Biochemist: How does a minibinder grip a site where aromatic and other nonpolar side chains sit among charged ones, beside a polar loop? The target is a LysM peptidoglycan-binding domain-containing protein from Paenibacillus.

Target sequence: MLGGDQDALAASSSSHIKQTFEIEKGDTLWKIANQHAPKGQDVREYMYEIKLLNGLKSNLLQEGQLLQLP

Starting binder: SNRLKVRKYYKKLRRISKKQGDEDAILLYSFMLSKKIKETGSVDLAFELTLNLISEEVAGVGLPEEDEEEFEPDPDFNEIVEVAENQ

A model of the two together, with the target as the first chain:
């Protein structure tokens, strides 16, 4: 995977960088979205943004999978 | 008849969510369908875009065929119809 290269490319960024989250057993897209969605944001909208940011084609997450969070 | 198109597409999305064993998935599918309708102004295109966002589920359980079974409209379906009728 090119994850390490992505981190190096973003090293000089001064913008608020999207968080990276590693999936653990028992995590679901709903759980992660509820835990990380900005206060007041529709959780469904946050889940949608996660799918777009990561190119997800399934709501099912795999243990060890890395997600960028908006 | 955007209502008839929405009914057809919503039923397919609901069938997909049931077959994959994720009862809450329909909530996200319906949200995505509504959002794509607003973005494109087209129920047909919105459905295609929604299917692309869940293409792994579709590959796994298949795209359901149309059926003539009655279903009882629910709040998620009604929201999509309202969006579609306002295009």
């Amino acid at each position: 995977m090119l994850g390490g290269d992505q981190d190096a490319l973003a090293a000089s960024s001064s913008s608020h960088i999207k968080q990276t989250f590693e999936i653990e057993k028992g995590d679901t897209l709903w759980k992660i979205a509820n835990q990380h969605a900005p206060k007041g944001q529709d959780v469904r909208e946050y889940m949608y943004e996660i799918k777009l940011l990561n190119g997800l084609k399934s709501n099912l997450l795999q243990e060890g999978q890395l997600l960028q969070l908006p | 008849s955007n209502r008839l198109k929405v009914r057809k597409y919503y039923k397919k999305l609901r069938r997909i969510s049931k077959k994959q064993g994720d009862e809450d998935a329909i909530l996200l599918y319906s949200f995505m369908l509504s959002k794509k309708i607003k973005e494109t102004g087209s129920v047909d295109l919105a459905f295609e875009l929604t299917l692309n966002l869940i293409s792994e589920e579709v590959a796994g359980v298949g795209l359901p065929e149309e059926d003539e079974e009655e279903f009882e409209p629910d709040p998620d379906f009604n929201e999509i119809v309202e969006v579609a009728e306002n295009q």

Structural biologist: The starting binder lays helix 2 against the target's helical residues, including Trp30, Met47 and Tyr48, while helix 3 hydrogen bonds to the target loop from Lys57 to Asn59. All structures and outcomes here are computed rather than measured, so real binding may differ.

Biochemist: What does L53Q do in the binder's helix 3?

Structural biologist: It is predicted to weaken binding greatly. Leu53 rests against target Tyr48 and hydrogen bonds through its backbone to target Lys51. With glutamine, no reliable binding arrangement emerges. Since glutamine has the same backbone, its polar side chain is the likely problem.

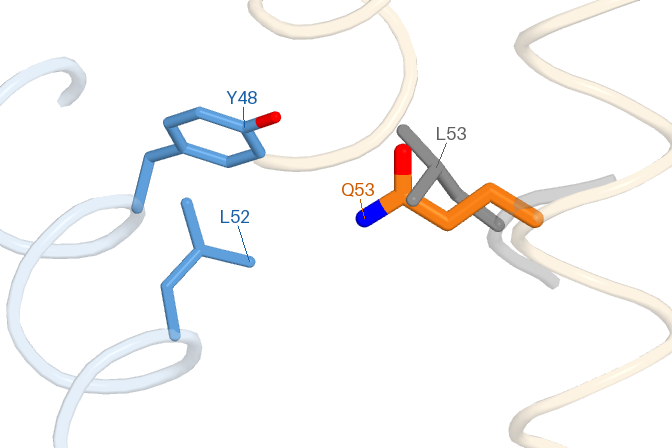
L53Q with the old binder laid onto the new pose, showing the old side chain in gray, the new in orange, and target Tyr48 and Leu52 in blue. Here and below, any dashes link polar atoms that lie close in one sampled model; the text goes by what most predictions agree on, which may be fewer bonds.

Biochemist: And I54R, next door?

Structural biologist: That mutant is expected to be a much weaker binder. Ile54 only grazes target Lys57, yet arginine leaves the docking uncertain. Charge repulsion or disturbed packing within the binder could contribute, but so slight a contact settles little.

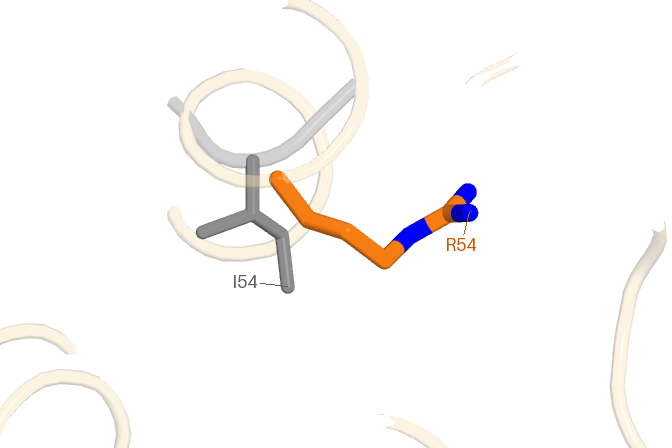
I54R with the old binder laid onto the new pose and no target residue near enough to draw.

Biochemist: What about Q20I in helix 1?

Structural biologist: It is favored by the calculation, and this mutant becomes the incumbent, the design on which further substitutions are made. Neither side chain touches the target consistently, but binder Leu28 gains contact with target Tyr48. The benefit may therefore be indirect, through how the helices settle.

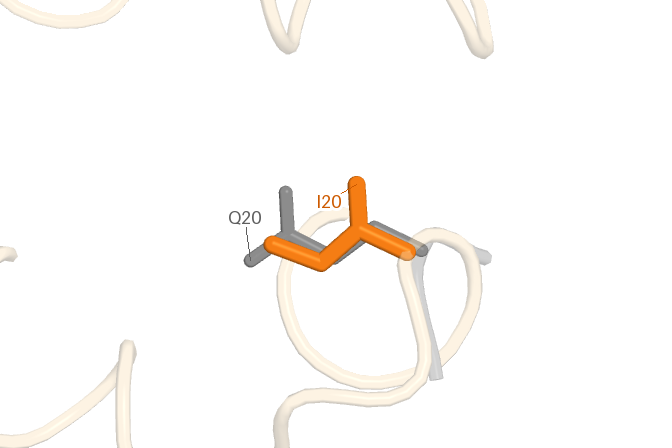
Q20I, with no target residue near enough to draw.

Biochemist: How does L28I in helix 2 compare with that incumbent?

Structural biologist: It is predicted to diminish binding. Leu28 lies against target Met47 and Tyr48. Isoleucine keeps both and reaches target Lys51, but binder Leu53 loses its backbone hydrogen bond to that lysine. Branching nearer the backbone may shift the fit.

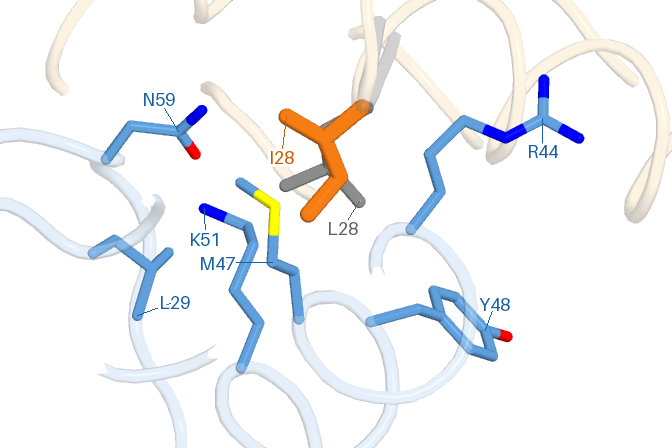
L28I among target residues including Met47, Tyr48 and Lys51.

Biochemist: And L28A at the same position?

Structural biologist: The calculation strongly disfavors it. Alanine lacks most of the side chain that meets target Met47 and Tyr48, and the binder finds no convincing placement. Together with isoleucine, this suggests that both size and shape matter here.

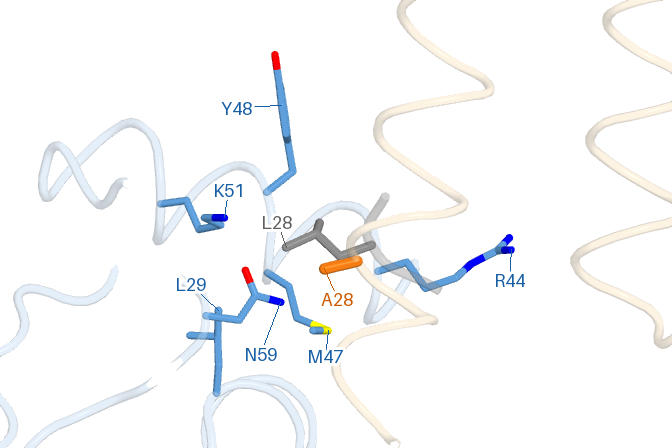
L28A with nearby target residues including Met47 and Tyr48.

Biochemist: What happens with F31N, a turn further along?

Structural biologist: Binding is predicted to weaken sharply. Phe31 spreads its ring across target Arg44, Glu45 and Tyr48, whereas the asparagine mutant has no dependable docking. Even charged side chains offer nonpolar stems, which a small amide probably cannot cover.

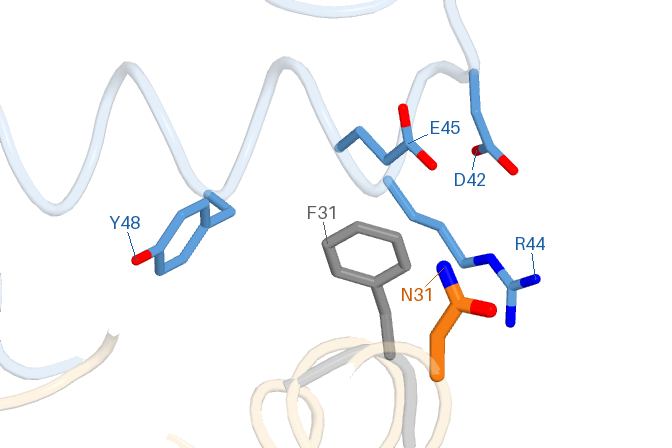
F31N beside target Asp42, Arg44, Glu45 and Tyr48.

Biochemist: What does E79Q do in helix 4?

Structural biologist: It is predicted to boost binding, and joins Q20I in the incumbent. Glu79 forms a salt bridge with target Arg44, while neutral Gln79 has no lasting target contact. Binder Leu28 also loses its contact with target Tyr48. These losses do not explain the gain.

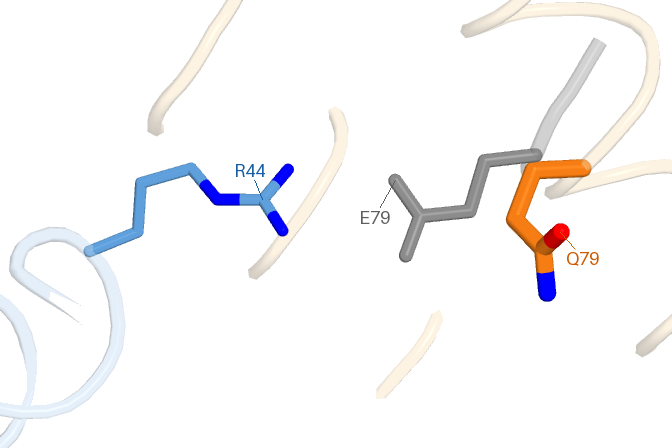
E79Q with target Arg44.

Biochemist: How about E57Y in helix 3?

Structural biologist: This mutant is expected to be a far weaker binder. Binder Glu57 sits against target Ser58 and hydrogen bonds to it and to the backbone of target Asn59. With tyrosine the complex becomes uncertain, plausibly because a bulky ring cannot replace the carboxylate as a hydrogen bond acceptor there.

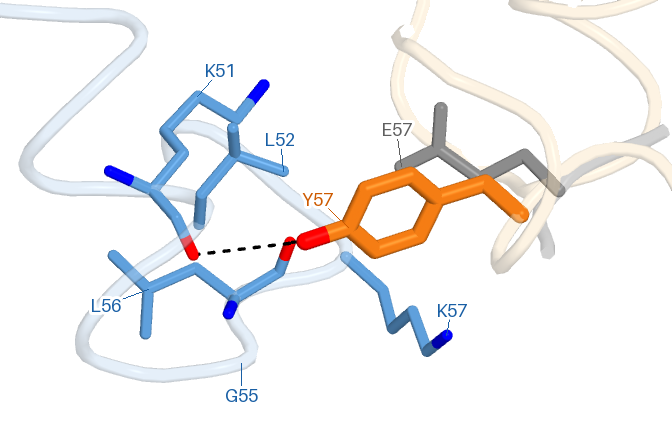
E57Y with the old binder laid onto the new pose, near target residues including Lys51, Leu56 and Lys57.

Biochemist: And A25T, early in helix 2?

Structural biologist: It is disfavored by the calculation. Alanine and threonine both just brush target Asn59, so the contacts offer no clear reason. Threonine's lower preference for helices is one possibility.

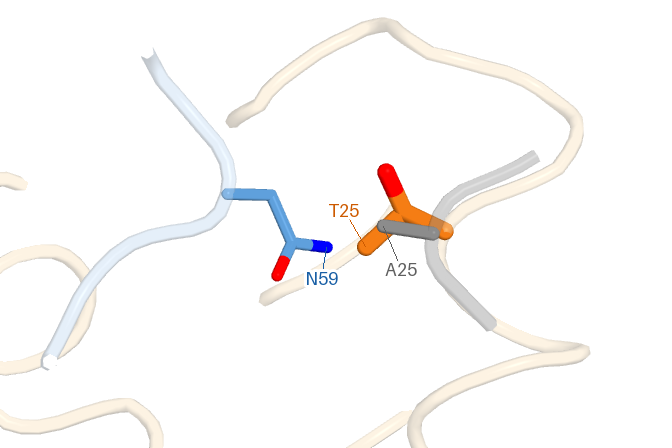
A25T beside target Asn59.

Biochemist: What comes of M32Y in the same helix?

Structural biologist: It is predicted to diminish binding greatly. Met32 nestles against target Tyr48 and Lys51, and the mutant cannot be placed with confidence. A flexible, unbranched side chain may fit where a rigid ring does not.

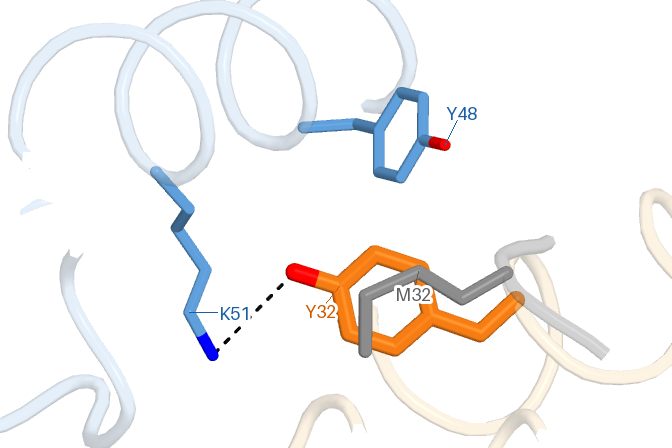
M32Y with target Tyr48 and Lys51.

Biochemist: And Y29R, also in helix 2?

Structural biologist: The calculation heavily disfavors it. Tyr29 makes only glancing contact with target Asn59, yet arginine leaves no reliable complex. The ring might support the binder's own fold, but the target contacts do not account for the result.

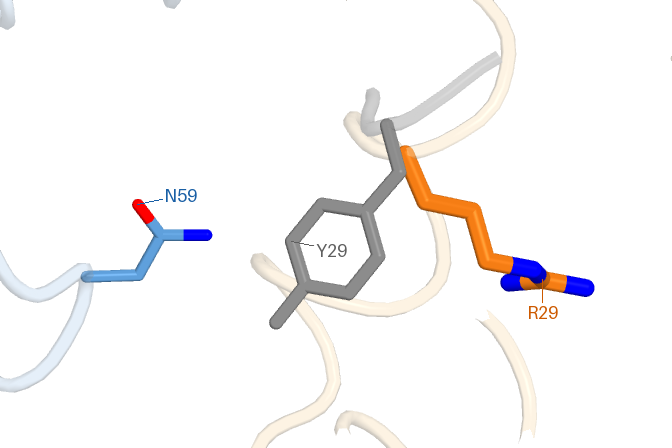
Y29R near target Asn59.

Biochemist: What does L53S do in helix 3?

Structural biologist: It is predicted to weaken binding severely. Leucine's contacts with target Tyr48 and Lys51 give way to an uncertain docking. Small serine and longer glutamine both fare badly, which suggests a need for nonpolar bulk.

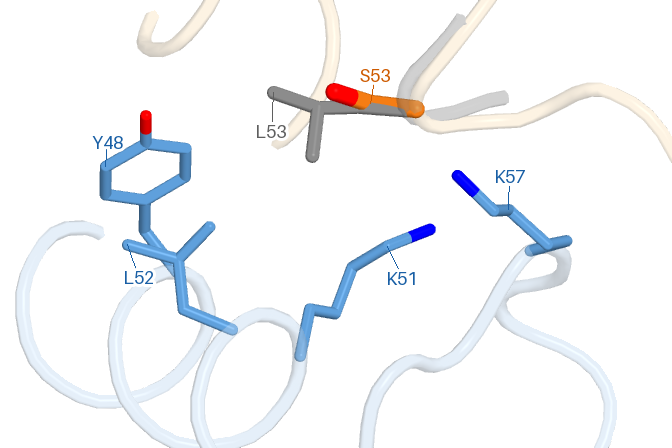
L53S with target Tyr48, Lys51, Leu52 and Lys57.

Biochemist: How about its neighbor, N52D?

Structural biologist: Predicted binding is essentially unchanged, so the incumbent keeps Asn52. Aspartate turns a marginal contact with target Lys57 into a salt bridge. The cost of drawing the charges away from water may offset their attraction.

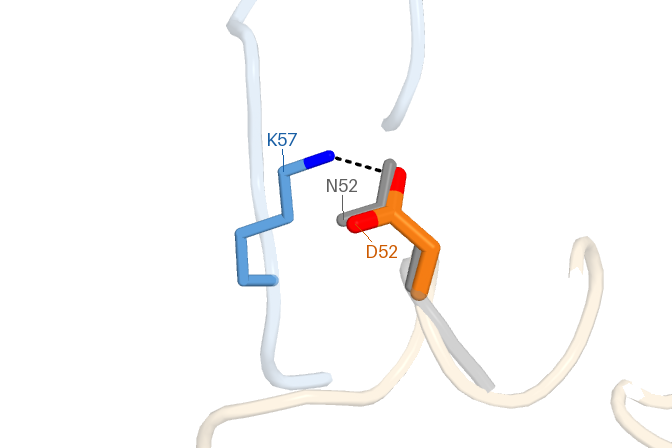
N52D beside target Lys57.

Biochemist: What does L28A do now that the incumbent carries E79Q?

Structural biologist: It is again expected to give a much weaker binder. Here Leu28 leans on target Arg44 and Met47, and alanine yields no trustworthy arrangement. Target Met47 is the leucine's partner in both backgrounds, so covering it may matter.

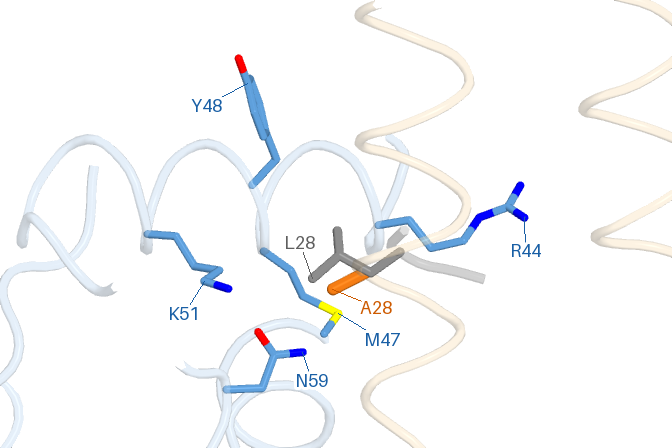
L28A among target residues including Arg44, Met47 and Tyr48.

Biochemist: And L53Q on this incumbent?

Structural biologist: It remains strongly disfavored by the calculation. Leu53 still meets target Tyr48 and Lys51, and glutamine again leaves the placement unresolved. The retained substitutions apparently cannot compensate for a polar residue here.

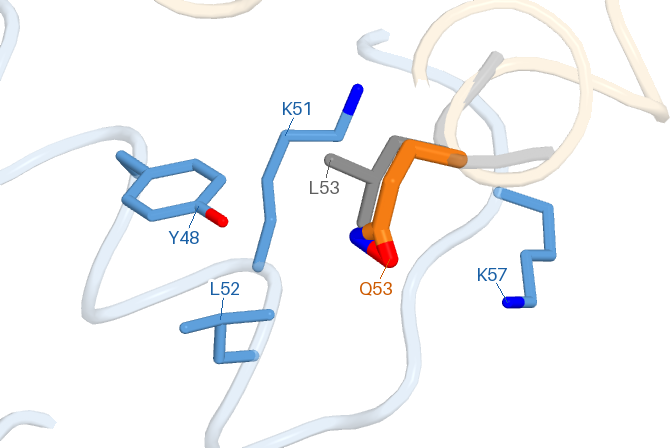
L53Q with target Tyr48, Lys51, Leu52 and Lys57.

Biochemist: What about E57D in helix 3?

Structural biologist: It is predicted to strengthen binding greatly, and this mutant becomes the incumbent. Asp57 keeps glutamate's contacts with target Ser58 and the Asn59 backbone, using a side chain one carbon shorter. Elsewhere, binder Ile20 now meets target Leu60, binder Asp22 hydrogen bonds to target Asn59, and binder Ala25 settles against that asparagine. Binder Lys36 gives up its hydrogen bond and packing with target Tyr48. The shorter reach may draw the binder closer to the target loop.

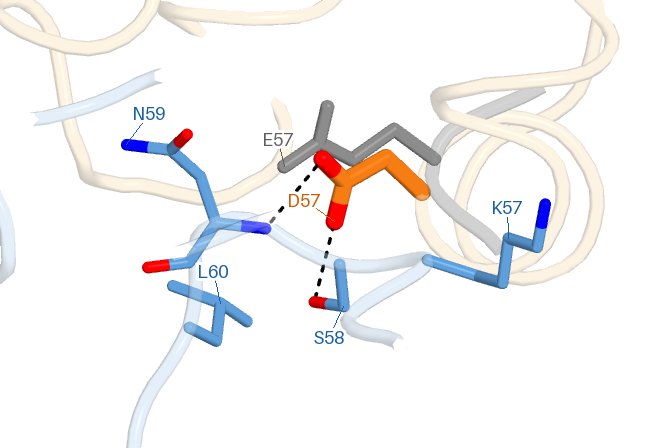
E57D beside target Lys57, Ser58, Asn59 and Leu60.

Biochemist: Which design comes out best overall?

Structural biologist: The one carrying Q20I, E79Q and E57D, which has a confidently modelled interface and is expected to be a much stronger binder than the start.

Its sequence: SNRLKVRKYYKKLRRISKKIGDEDAILLYSFMLSKKIKETGSVDLAFELTLNLISEDVAGVGLPEEDEEEFEPDPDFNQIVEVAENQ

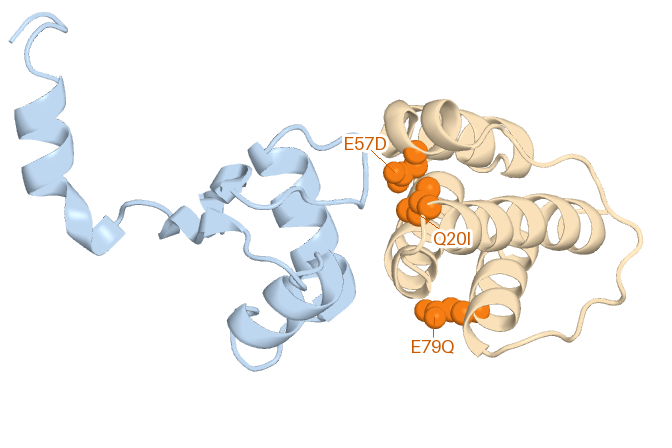
The whole final complex, with the target pale blue, the binder pale orange, and the side chains changed by Q20I, E57D and E79Q as orange spheres.

Biochemist: So what does this target want from a binder?

Structural biologist: Over the target's helical surface, the predictions favor well-fitted nonpolar side chains: binder Leu28 against Met47, aromatic Phe31 across Arg44, Glu45 and Tyr48, and flexible Met32 against Tyr48 and Lys51. They also favor leucine at binder position 53, although only its backbone hydrogen bond persists in the best design. Binder Leu27 covers target Trp30, but no mutant tests it.

Along the target loop, they favor a short carboxylate at binder position 57, beside the backbone hydrogen bonds from binder Ser55 and Glu56 to target Lys57. Binder Ile20, Asp22 and a small Ala25 complete that edge. Neutral glutamine is preferred to glutamate at binder position 79, and an added salt bridge at position 52 brings no predicted gain.

The predictions argue against shrinking or rebranching binder Leu28, putting small or amide-bearing polar side chains in place of Phe31 or Leu53, and placing tyrosine at 32 or 57. They also disfavor threonine at 25 and arginine at 29 or 54, so light contact with the target does not make a position free to change.